# An antibody Fv against a Streptomyces carboxymuconolactone decarboxylase family protein

The surface this antibody covers is a loop and its neighbouring helices on a carboxymuconolactone decarboxylase family protein from an unclassified Streptomyces. The loop offers a proline ring and exposed backbone, while the helices present charged side chains among leucines.

Target: MTDRQRELIILRTAHRRGGSFVYDRHRAIAGSCGLDTRETAATAQALGEHPWADGELALLEASDALAAGEPLPQPLWDRLAGELPPEQLIELLILTGQCATMCATLGALHTPPDGGRTLSDGDSP

Starting Fv: VH: QVQLKESGPGLVQPSQTLSLTCTVSGFLLEYYNMNWVRQATGRGLEWMGGVWVDGKIKYNSALKSRLTITRDTSKSQVFLKMHSLQSEDTATYYCARLVQNKDKKTGLYTAWGQGTTVTVSS VL: DIQMTQSPASLSASLGETVTIECRASEDINDSLAWYQQKPGKSPQLLIYNADYLYTGVPSRFSGSGSGTQYSLKINSLQSEDVASYFCQHGRTLPYTFGGGTKLELK

In silico complex, binder last:
Amino acid sequence: MTDRQRELIILRTAHRRGGSFVYDRHRAIAGSCGLDTRETAATAQALGEHPWADGELALLEASDALAAGEPLPQPLWDRLAGELPPEQLIELLILTGQCATMCATLGALHTPPDGGRTLSDGDSP
Amino acid sequence: QVQLKESGPGLVQPSQTLSLTCTVSGFLLEYYNMNWVRQATGRGLEWMGGVWVDGKIKYNSALKSRLTITRDTSKSQVFLKMHSLQSEDTATYYCARLVQNKDKKTGLYTAWGQGTTVTVSS
Amino acid sequence: DIQMTQSPASLSASLGETVTIECRASEDINDSLAWYQQKPGKSPQLLIYNADYLYTGVPSRFSGSGSGTQYSLKINSLQSEDVASYFCQHGRTLPYTFGGGTKLELK
Repeated sequence: MTDRQRELIILRTAHRRGGSFVYDRHRAIAGSCGLDTRETAATAQALGEHPWADGELALLEASDALAAGEPLPQPLWDRLAGELPPEQLIELLILTGQCATMCATLGALHTPPDGGRTLSDGDSP
Repeated sequence: QVQLKESGPGLVQPSQTLSLTCTVSGFLLEYYNMNWVRQATGRGLEWMGGVWVDGKIKYNSALKSRLTITRDTSKSQVFLKMHSLQSEDTATYYCARLVQNKDKKTGLYTAWGQGTTVTVSS
Repeated sequence: DIQMTQSPASLSASLGETVTIECRASEDINDSLAWYQQKPGKSPQLLIYNADYLYTGVPSRFSGSGSGTQYSLKINSLQSEDVASYFCQHGRTLPYTFGGGTKLELK
């Protein structure tokens, strides 16, 4: 997959998993991966709010399903299998899993700081 | 690849009810707003109405009294029924995928069906 | 409802020429404007969205400009495959409305 395709998958997966550290890091480098500012912001919006290219929509829909821990719906699987070589399908699956694992790991390690703050204060942007 | 295909009768009689089906493939229907737009010779393009992701249905006020739009996401289908047809309803009917950014209040169509021509006999 | 007025209604031009199609909205639409190409017997296809963003796969000889109530579609270096009707559409508020179209033909 291209750097652009990988970055879309990472940003979308991190967004859907609530991995703000991963998302913010990748937002900062998105320009070097071929995303402009509006496209980068659109990865955090509902998919029907930006006119994504059809091939990119398939990757983003897959990222959403996999981030939710769901199997790919049959129509989406059929499209991806017909459009992507098997190694890219495997790459998509592994990349979403790696991103989800990183989000969970960093979430567990980023306990709100001691200092009188309550859990209700959270890590608001 | 993204495809939208309208199906229904090509010729109908006045006062009858039109029933159209839009079958989509290549995207997950439940993530997108779907609209119906028609194009009459010499009258241009007219937004008829649509179904939104949240299940809300919105209609052009000029057509609302005769128009019913529904969706079945499990079949990847959107439906249009319009009763009391007249000759001015002769048009090509399109389903189209609406992209709408609520923050900037922009709506546009990234995918259109092939269109189905409906002639209401005089 | 917002009314979209498109001009000219028809246009003849030669290969390689630059052409401009105009679209005026009856009120400020804040760049919520799309351009579509419709070849004879085919459905519309998106060219430009949000006034000046090129949709993926559209040749770079197409460009959009404008703001407020006045918008333009420009086709540089006209090609034979550009023979089509062109429509503007506002997406600011429902009902979405379309311009009357511009039929582009080769001389």

Numbering is sequential along each chain. The target loop runs from L47 to A53, with D54 and E61 on the helix that follows. All structures and outcomes are computed rather than measured, and each shift in binding expresses how a structure prediction model rates that candidate's interface.

## Heavy-chain L28N + Y32R

Heavy-chain L28 rests against target E61 and P73, and its backbone hydrogen-bonds to E61. Heavy-chain Y32 also bonds to E61 while covering target L47, G48 and L57. With asparagine and arginine in their places, the model finds binding less likely, and the starting design remains the current lead.

The arginine forms a salt bridge with E61 and still meets L57, but the asparagine only grazes E61, and heavy-chain Y31 loses its packing. The new charge pair apparently cannot repay the lost contacts.

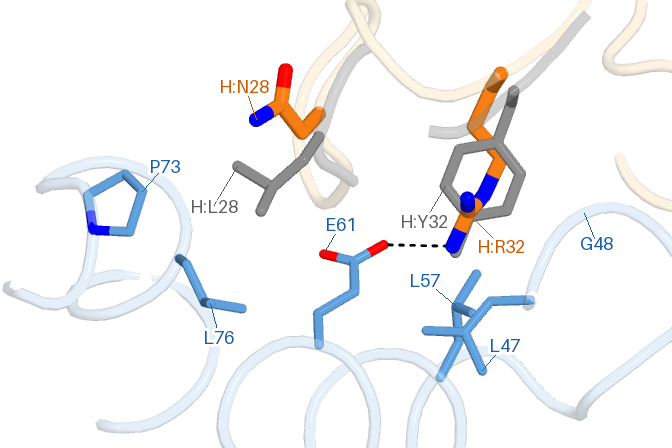
Heavy-chain L28N + Y32R, with old side chains in gray, new ones in orange, and target L47, G48, L57, E61 and P73 in blue. In every panel, a dashed line is a polar contact in that particular model; only those that persist from model to model count as bonds in the text.

## Heavy-chain Y31M + light-chain Y49I

Heavy-chain Y31 lies against target L47 and E61, and light-chain Y49, a framework residue, against target P51. Exchanging both rings for aliphatic side chains makes binding far less likely in the prediction.

The isoleucine still reaches P51, whereas the methionine merely brushes target L47, G48, E61 and D64. Lost aromatic surface may be responsible, though this pair alone cannot show at which site.

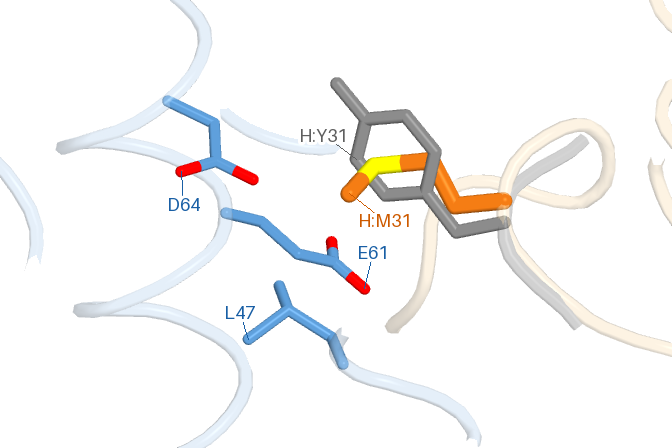
Heavy-chain Y31M beside target L47, E61 and D64.

## Light-chain N30D

Light-chain N30, in CDR-L1, has no lasting contact with the target. With aspartate there, the modelled likelihood of binding is about the same, and the change is not kept.

The aspartate also makes no stable contact, which probably explains why its charge matters little. Heavy-chain Y31 loses touch with target L47 at no evident cost.

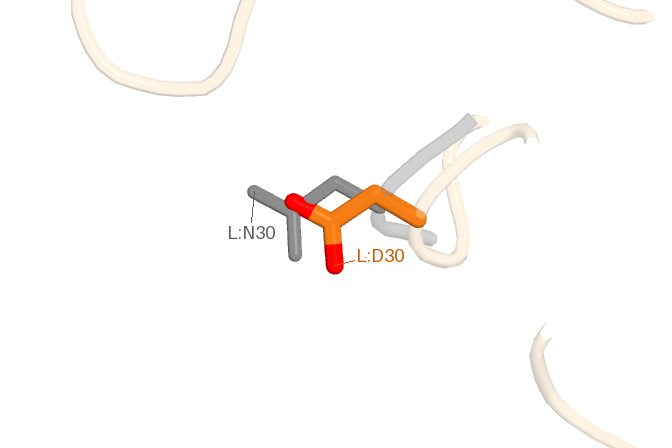
Light-chain N30D, with no target residue near enough to draw.

## Heavy-chain R97P + light-chain Y49N

This candidate replaces heavy-chain R97, the salt-bridge partner of target D54, along with the light-chain tyrosine on target P51. By the model, it is much less likely to bind.

No reliable placement emerges, so the new contacts are unknown. Proline removes the positive charge and may distort the base of CDR-H3, while asparagine offers little nonpolar surface.

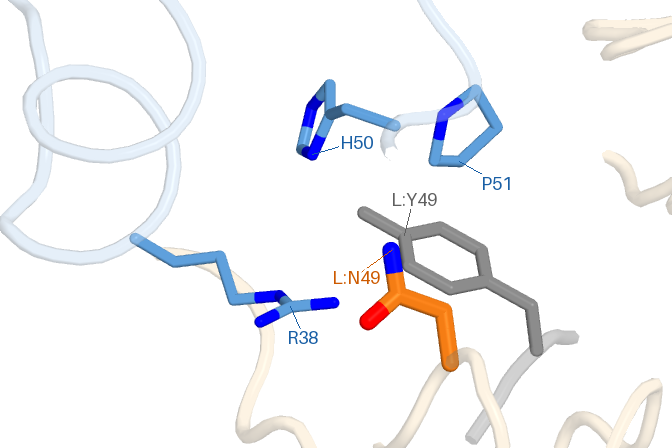
Light-chain Y49N with target R38, H50 and P51.

## Heavy-chain F27K + light-chain Y55V

Heavy-chain F27 only skims target E61, while light-chain Y55 sits against target P51. Changing them to lysine and valine sharply lowers the predicted chance of binding.

The model cannot settle on a bound arrangement. Valine may be too short for P51, and lysine may disturb CDR-H1, where an aromatic residue often supports the loop from within.

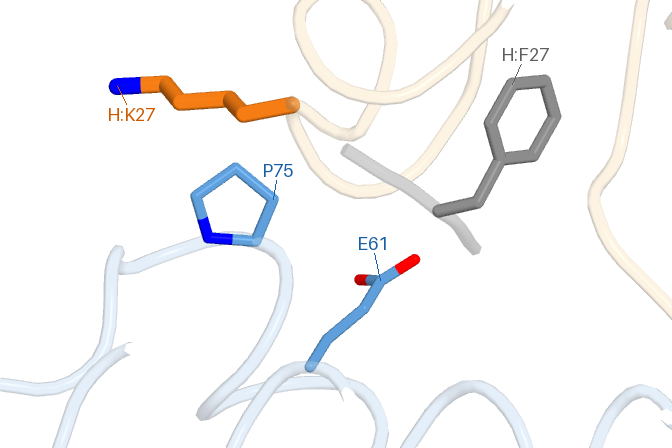
Heavy-chain F27K laid onto the current lead's pose, near target E61 and P75.

## Heavy-chain G26Y + Y32L

Heavy-chain G26 hydrogen-bonds through its backbone to target R79, and heavy-chain Y32 spans the target loop and E61. With tyrosine and leucine substituted, the candidate is far less likely to bind, according to the model.

Its position on the target is uncertain. A leucine side chain cannot hydrogen-bond to E61, and tyrosine may resist a backbone shape open to glycine, so either change could contribute.

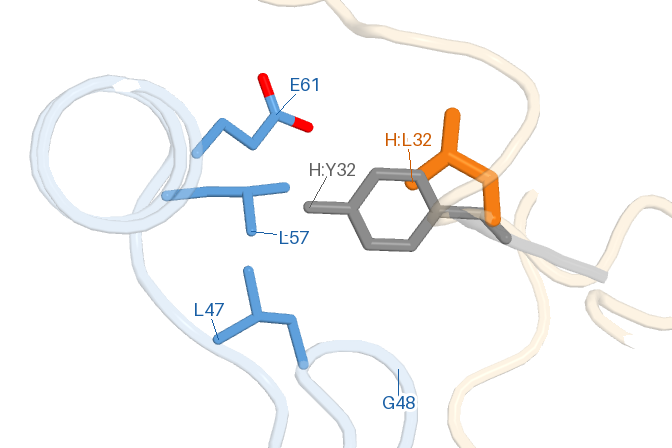
Heavy-chain Y32L among target L47, G48, L57 and E61.

## Heavy-chain D103E + light-chain Y49K

Heavy-chain D103, in marginal contact with target Q45, grows by a methylene, and the light-chain tyrosine on target P51 becomes lysine. The computed prospect of binding falls steeply.

The complex is too uncertain to yield contacts. Putting a flexible, charged chain beside P51 seems the more disruptive change, but the two are not separated here.

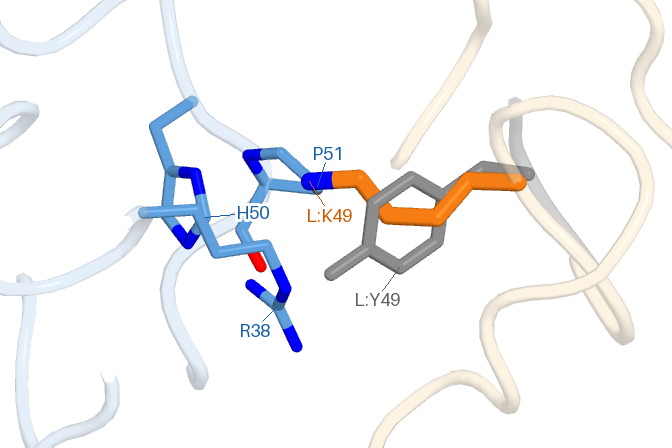
Light-chain Y49K superposed on the current lead's pose, with target R38, H50 and P51.

## Light-chain Y49I

Here isoleucine replaces the tyrosine on target P51 with no accompanying change. The model rates binding as far less likely.

Contact with P51 persists, light-chain Y53 gains a hydrogen bond to target D36, and heavy-chain Y31 leaves target L47. These shifts hardly explain so large a drop; perhaps a branched side chain fits proline less well than a flat ring does. This change could also account for the earlier result with heavy-chain Y31M.

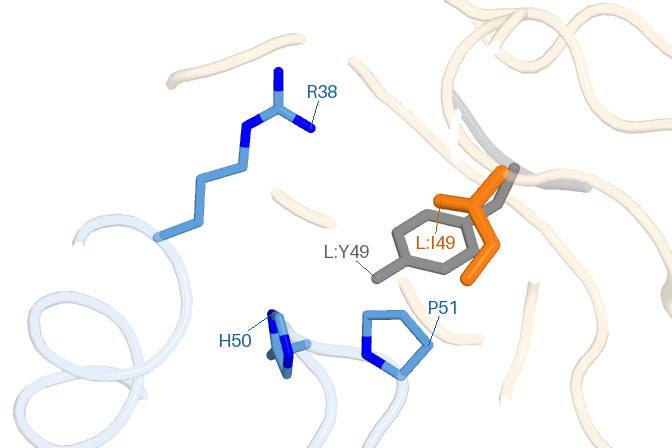
Light-chain Y49I facing target R38, H50 and P51.

## Heavy-chain L28D + K102E

Acidic residues replace heavy-chain L28, which meets target E61 and P73, and heavy-chain K102, which lightly touches target E49. Predicted binding becomes less likely, so the starting design is still the current lead.

The aspartate scarcely reaches E61, the glutamate finds no steady partner, and heavy-chain Y31 loses its packing. The resemblance to the L28N candidate suggests that leucine helps seat CDR-H1. Repulsion from the target's glutamates may add to the cost.

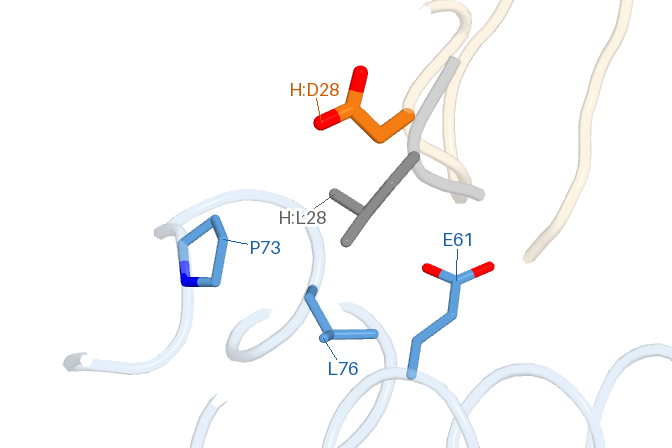
Heavy-chain L28D near target E61, P73 and L76.

## Light-chain Y49W

The light-chain tyrosine against target P51 becomes tryptophan. This candidate is more likely to bind, by the model, and becomes the current lead.

The indole covers target H50 as well as P51, and heavy-chain N101 gains a hydrogen bond to the backbone of target E49. Aromatic faces pair well with proline's ring hydrogens, and such a preference would fit the isoleucine, asparagine and lysine results too.

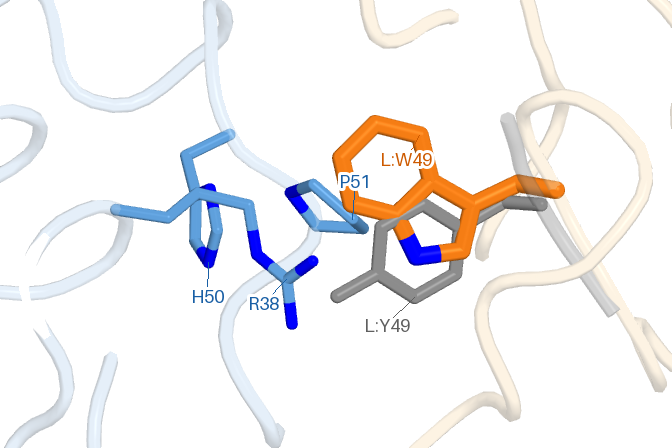
Light-chain Y49W alongside target R38, H50 and P51.

## Heavy-chain Y31G + light-chain Y55N

In the current lead, heavy-chain Y31 contacts target L47, E61 and D64, and light-chain Y55 flanks target P51. Reducing them to glycine and asparagine leaves binding less likely in the model, and neither change is kept.

Glycine makes no lasting contact, and asparagine hardly reaches P51. Heavy-chain L28 loses target L76, although light-chain Y53 gains a hydrogen bond to target D36. Uncovering part of the proline is one plausible cause.

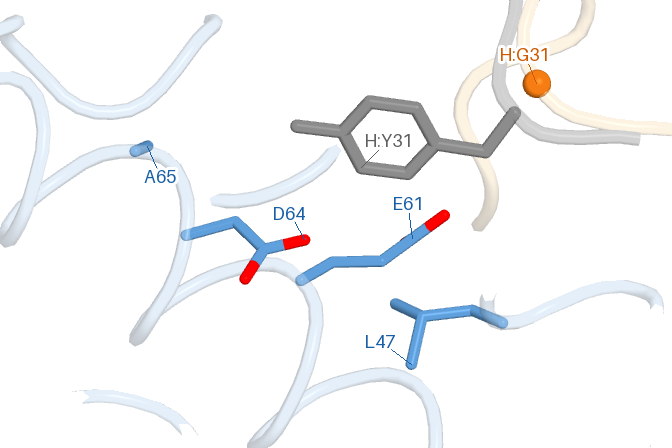
Heavy-chain Y31G with target L47, E61, D64 and A65.

## Heavy-chain Y31S + Y32N

These adjacent heavy-chain tyrosines together cover target L47, G48, L57, E61 and D64, with Y32 hydrogen-bonded to E61. Serine and asparagine raise the modelled likelihood of binding, and both join light-chain Y49W in the current lead.

Asparagine preserves the bond to E61, while serine makes only glancing contacts. Heavy-chain L28 gains target P75 and light-chain Y53 hydrogen-bonds to target R38, though light-chain W49 leaves target H50. Smaller polar residues may let the Fv settle differently while still satisfying E61, which leucine at position 32 could not do. Neither change can be credited alone.

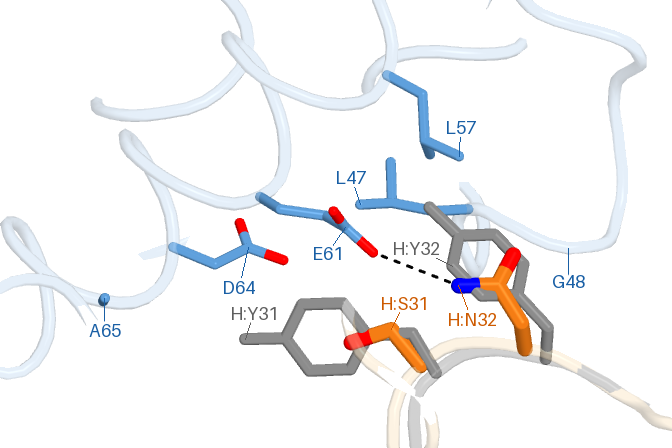
Heavy-chain Y31S + Y32N beside target L47, G48, L57, E61 and D64.

## Heavy-chain G26N

Asparagine replaces the glycine whose backbone bonds to target R79. The prediction makes this candidate far less likely to bind than the current lead, which stands.

The new residue leans on R79, but the hydrogen bond is gone, and heavy-chain L28 loses target P75. Heavy-chain R97 gains target L57, while heavy-chain K102 leaves target Q45 and trades a backbone bond with target E49 for a salt bridge. Glycine probably permits the turn that presents the backbone to R79, consistent with the G26Y candidate.

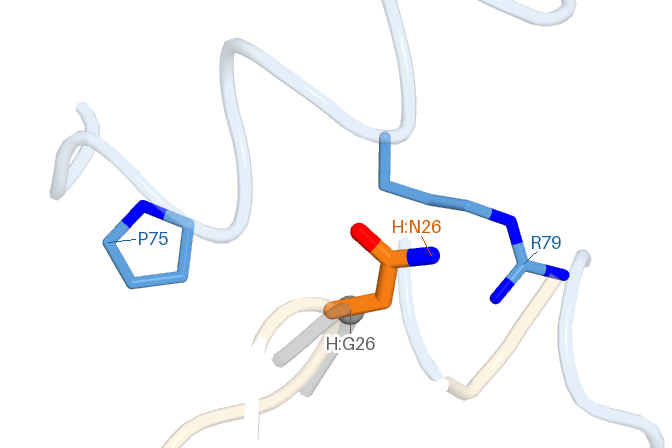
Heavy-chain G26N next to target P75 and R79.

## Heavy-chain R97G + light-chain Y55I

Heavy-chain R97 pairs with target D54, and light-chain Y55 borders target P51. With glycine and isoleucine instead, binding is much less likely by the model, and the current lead is retained.

The Fv adopts a different pose in which neither new residue holds a stable contact. The salt bridge, the aromatic ring or both may help fix its orientation.

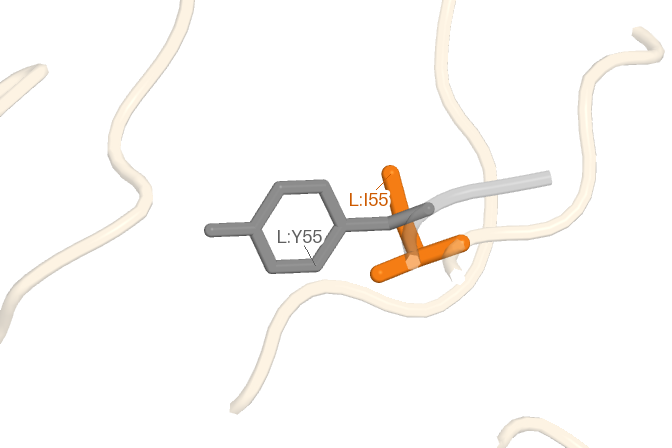
Light-chain Y55I, with the earlier binder laid onto the new pose and no target residue close enough to show.

## Heavy-chain E30A + Q100D

Heavy-chain E30 has no steady target partner, while heavy-chain Q100 bonds backbone to backbone with target G48. With alanine and aspartate, the model judges binding more likely, and both changes enter the current lead.

The alanine remains out of contact, and the aspartate keeps the backbone bond. Heavy-chain S31 and N33 now also bond to the G48 backbone, while heavy-chain K102 gives up target Q45 and its backbone bond to target E49. The benefit appears indirect, perhaps because shorter side chains let the heavy-chain loops close around G48. Which change matters more is unresolved.

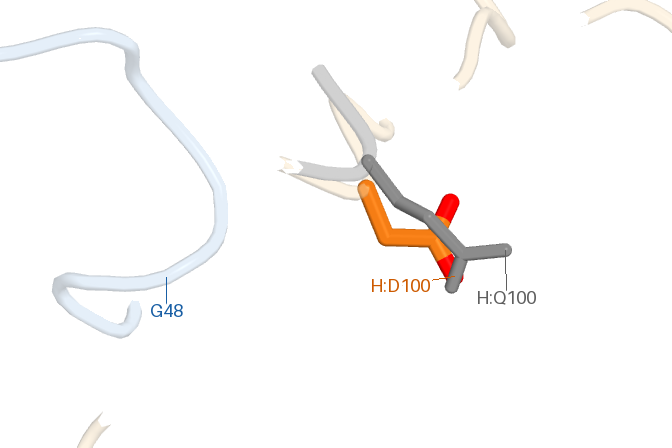
Heavy-chain Q100D beside target G48.

## The resulting Fv

The best design overall carries heavy-chain E30A + Y31S + Y32N + Q100D and light-chain Y49W. The model is confident in its interface and finds it far more likely to bind than the starting Fv.

Final Fv: VH: QVQLKESGPGLVQPSQTLSLTCTVSGFLLASNNMNWVRQATGRGLEWMGGVWVDGKIKYNSALKSRLTITRDTSKSQVFLKMHSLQSEDTATYYCARLVDNKDKKTGLYTAWGQGTTVTVSS VL: DIQMTQSPASLSASLGETVTIECRASEDINDSLAWYQQKPGKSPQLLIWNADYLYTGVPSRFSGSGSGTQYSLKINSLQSEDVASYFCQHGRTLPYTFGGGTKLELK

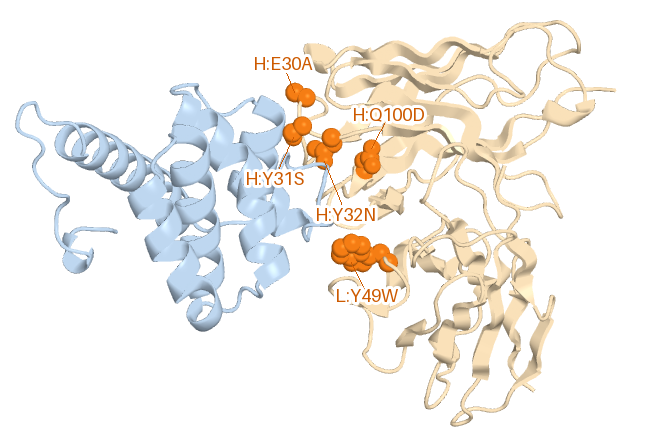
The whole final complex, with the target in pale blue, the Fv in pale orange, and side chains that differ from the start as orange spheres.

## What this target asks of a binder

The predictions favor enclosing target P51 with light-chain W49 and Y55 and heavy-chain V99, L108 and T110. Light-chain position 49 gives the clearest evidence: tryptophan surpasses tyrosine, and the nonpolar bulk of isoleucine is no substitute for a ring.

Along the helices, they favor heavy-chain G26 for the backbone bond to target R79, a nonpolar heavy-chain L28 against target E61, P73 and L76, and a positive heavy-chain R97 opposite target D54. Small polar residues at heavy-chain positions 31 and 32 suit target E61, while heavy-chain S31, N33, D100 and N101 bond to the target backbone at G48 and E49.

The predictions disfavor adding a side chain at heavy-chain position 26 or losing the ring at light-chain position 49. On the evidence of paired changes only, they also disfavor making heavy-chain position 28 polar, removing heavy-chain R97, or shrinking light-chain Y55. A new salt bridge is no assurance of better predicted binding when packing or backbone hydrogen bonds are lost with it.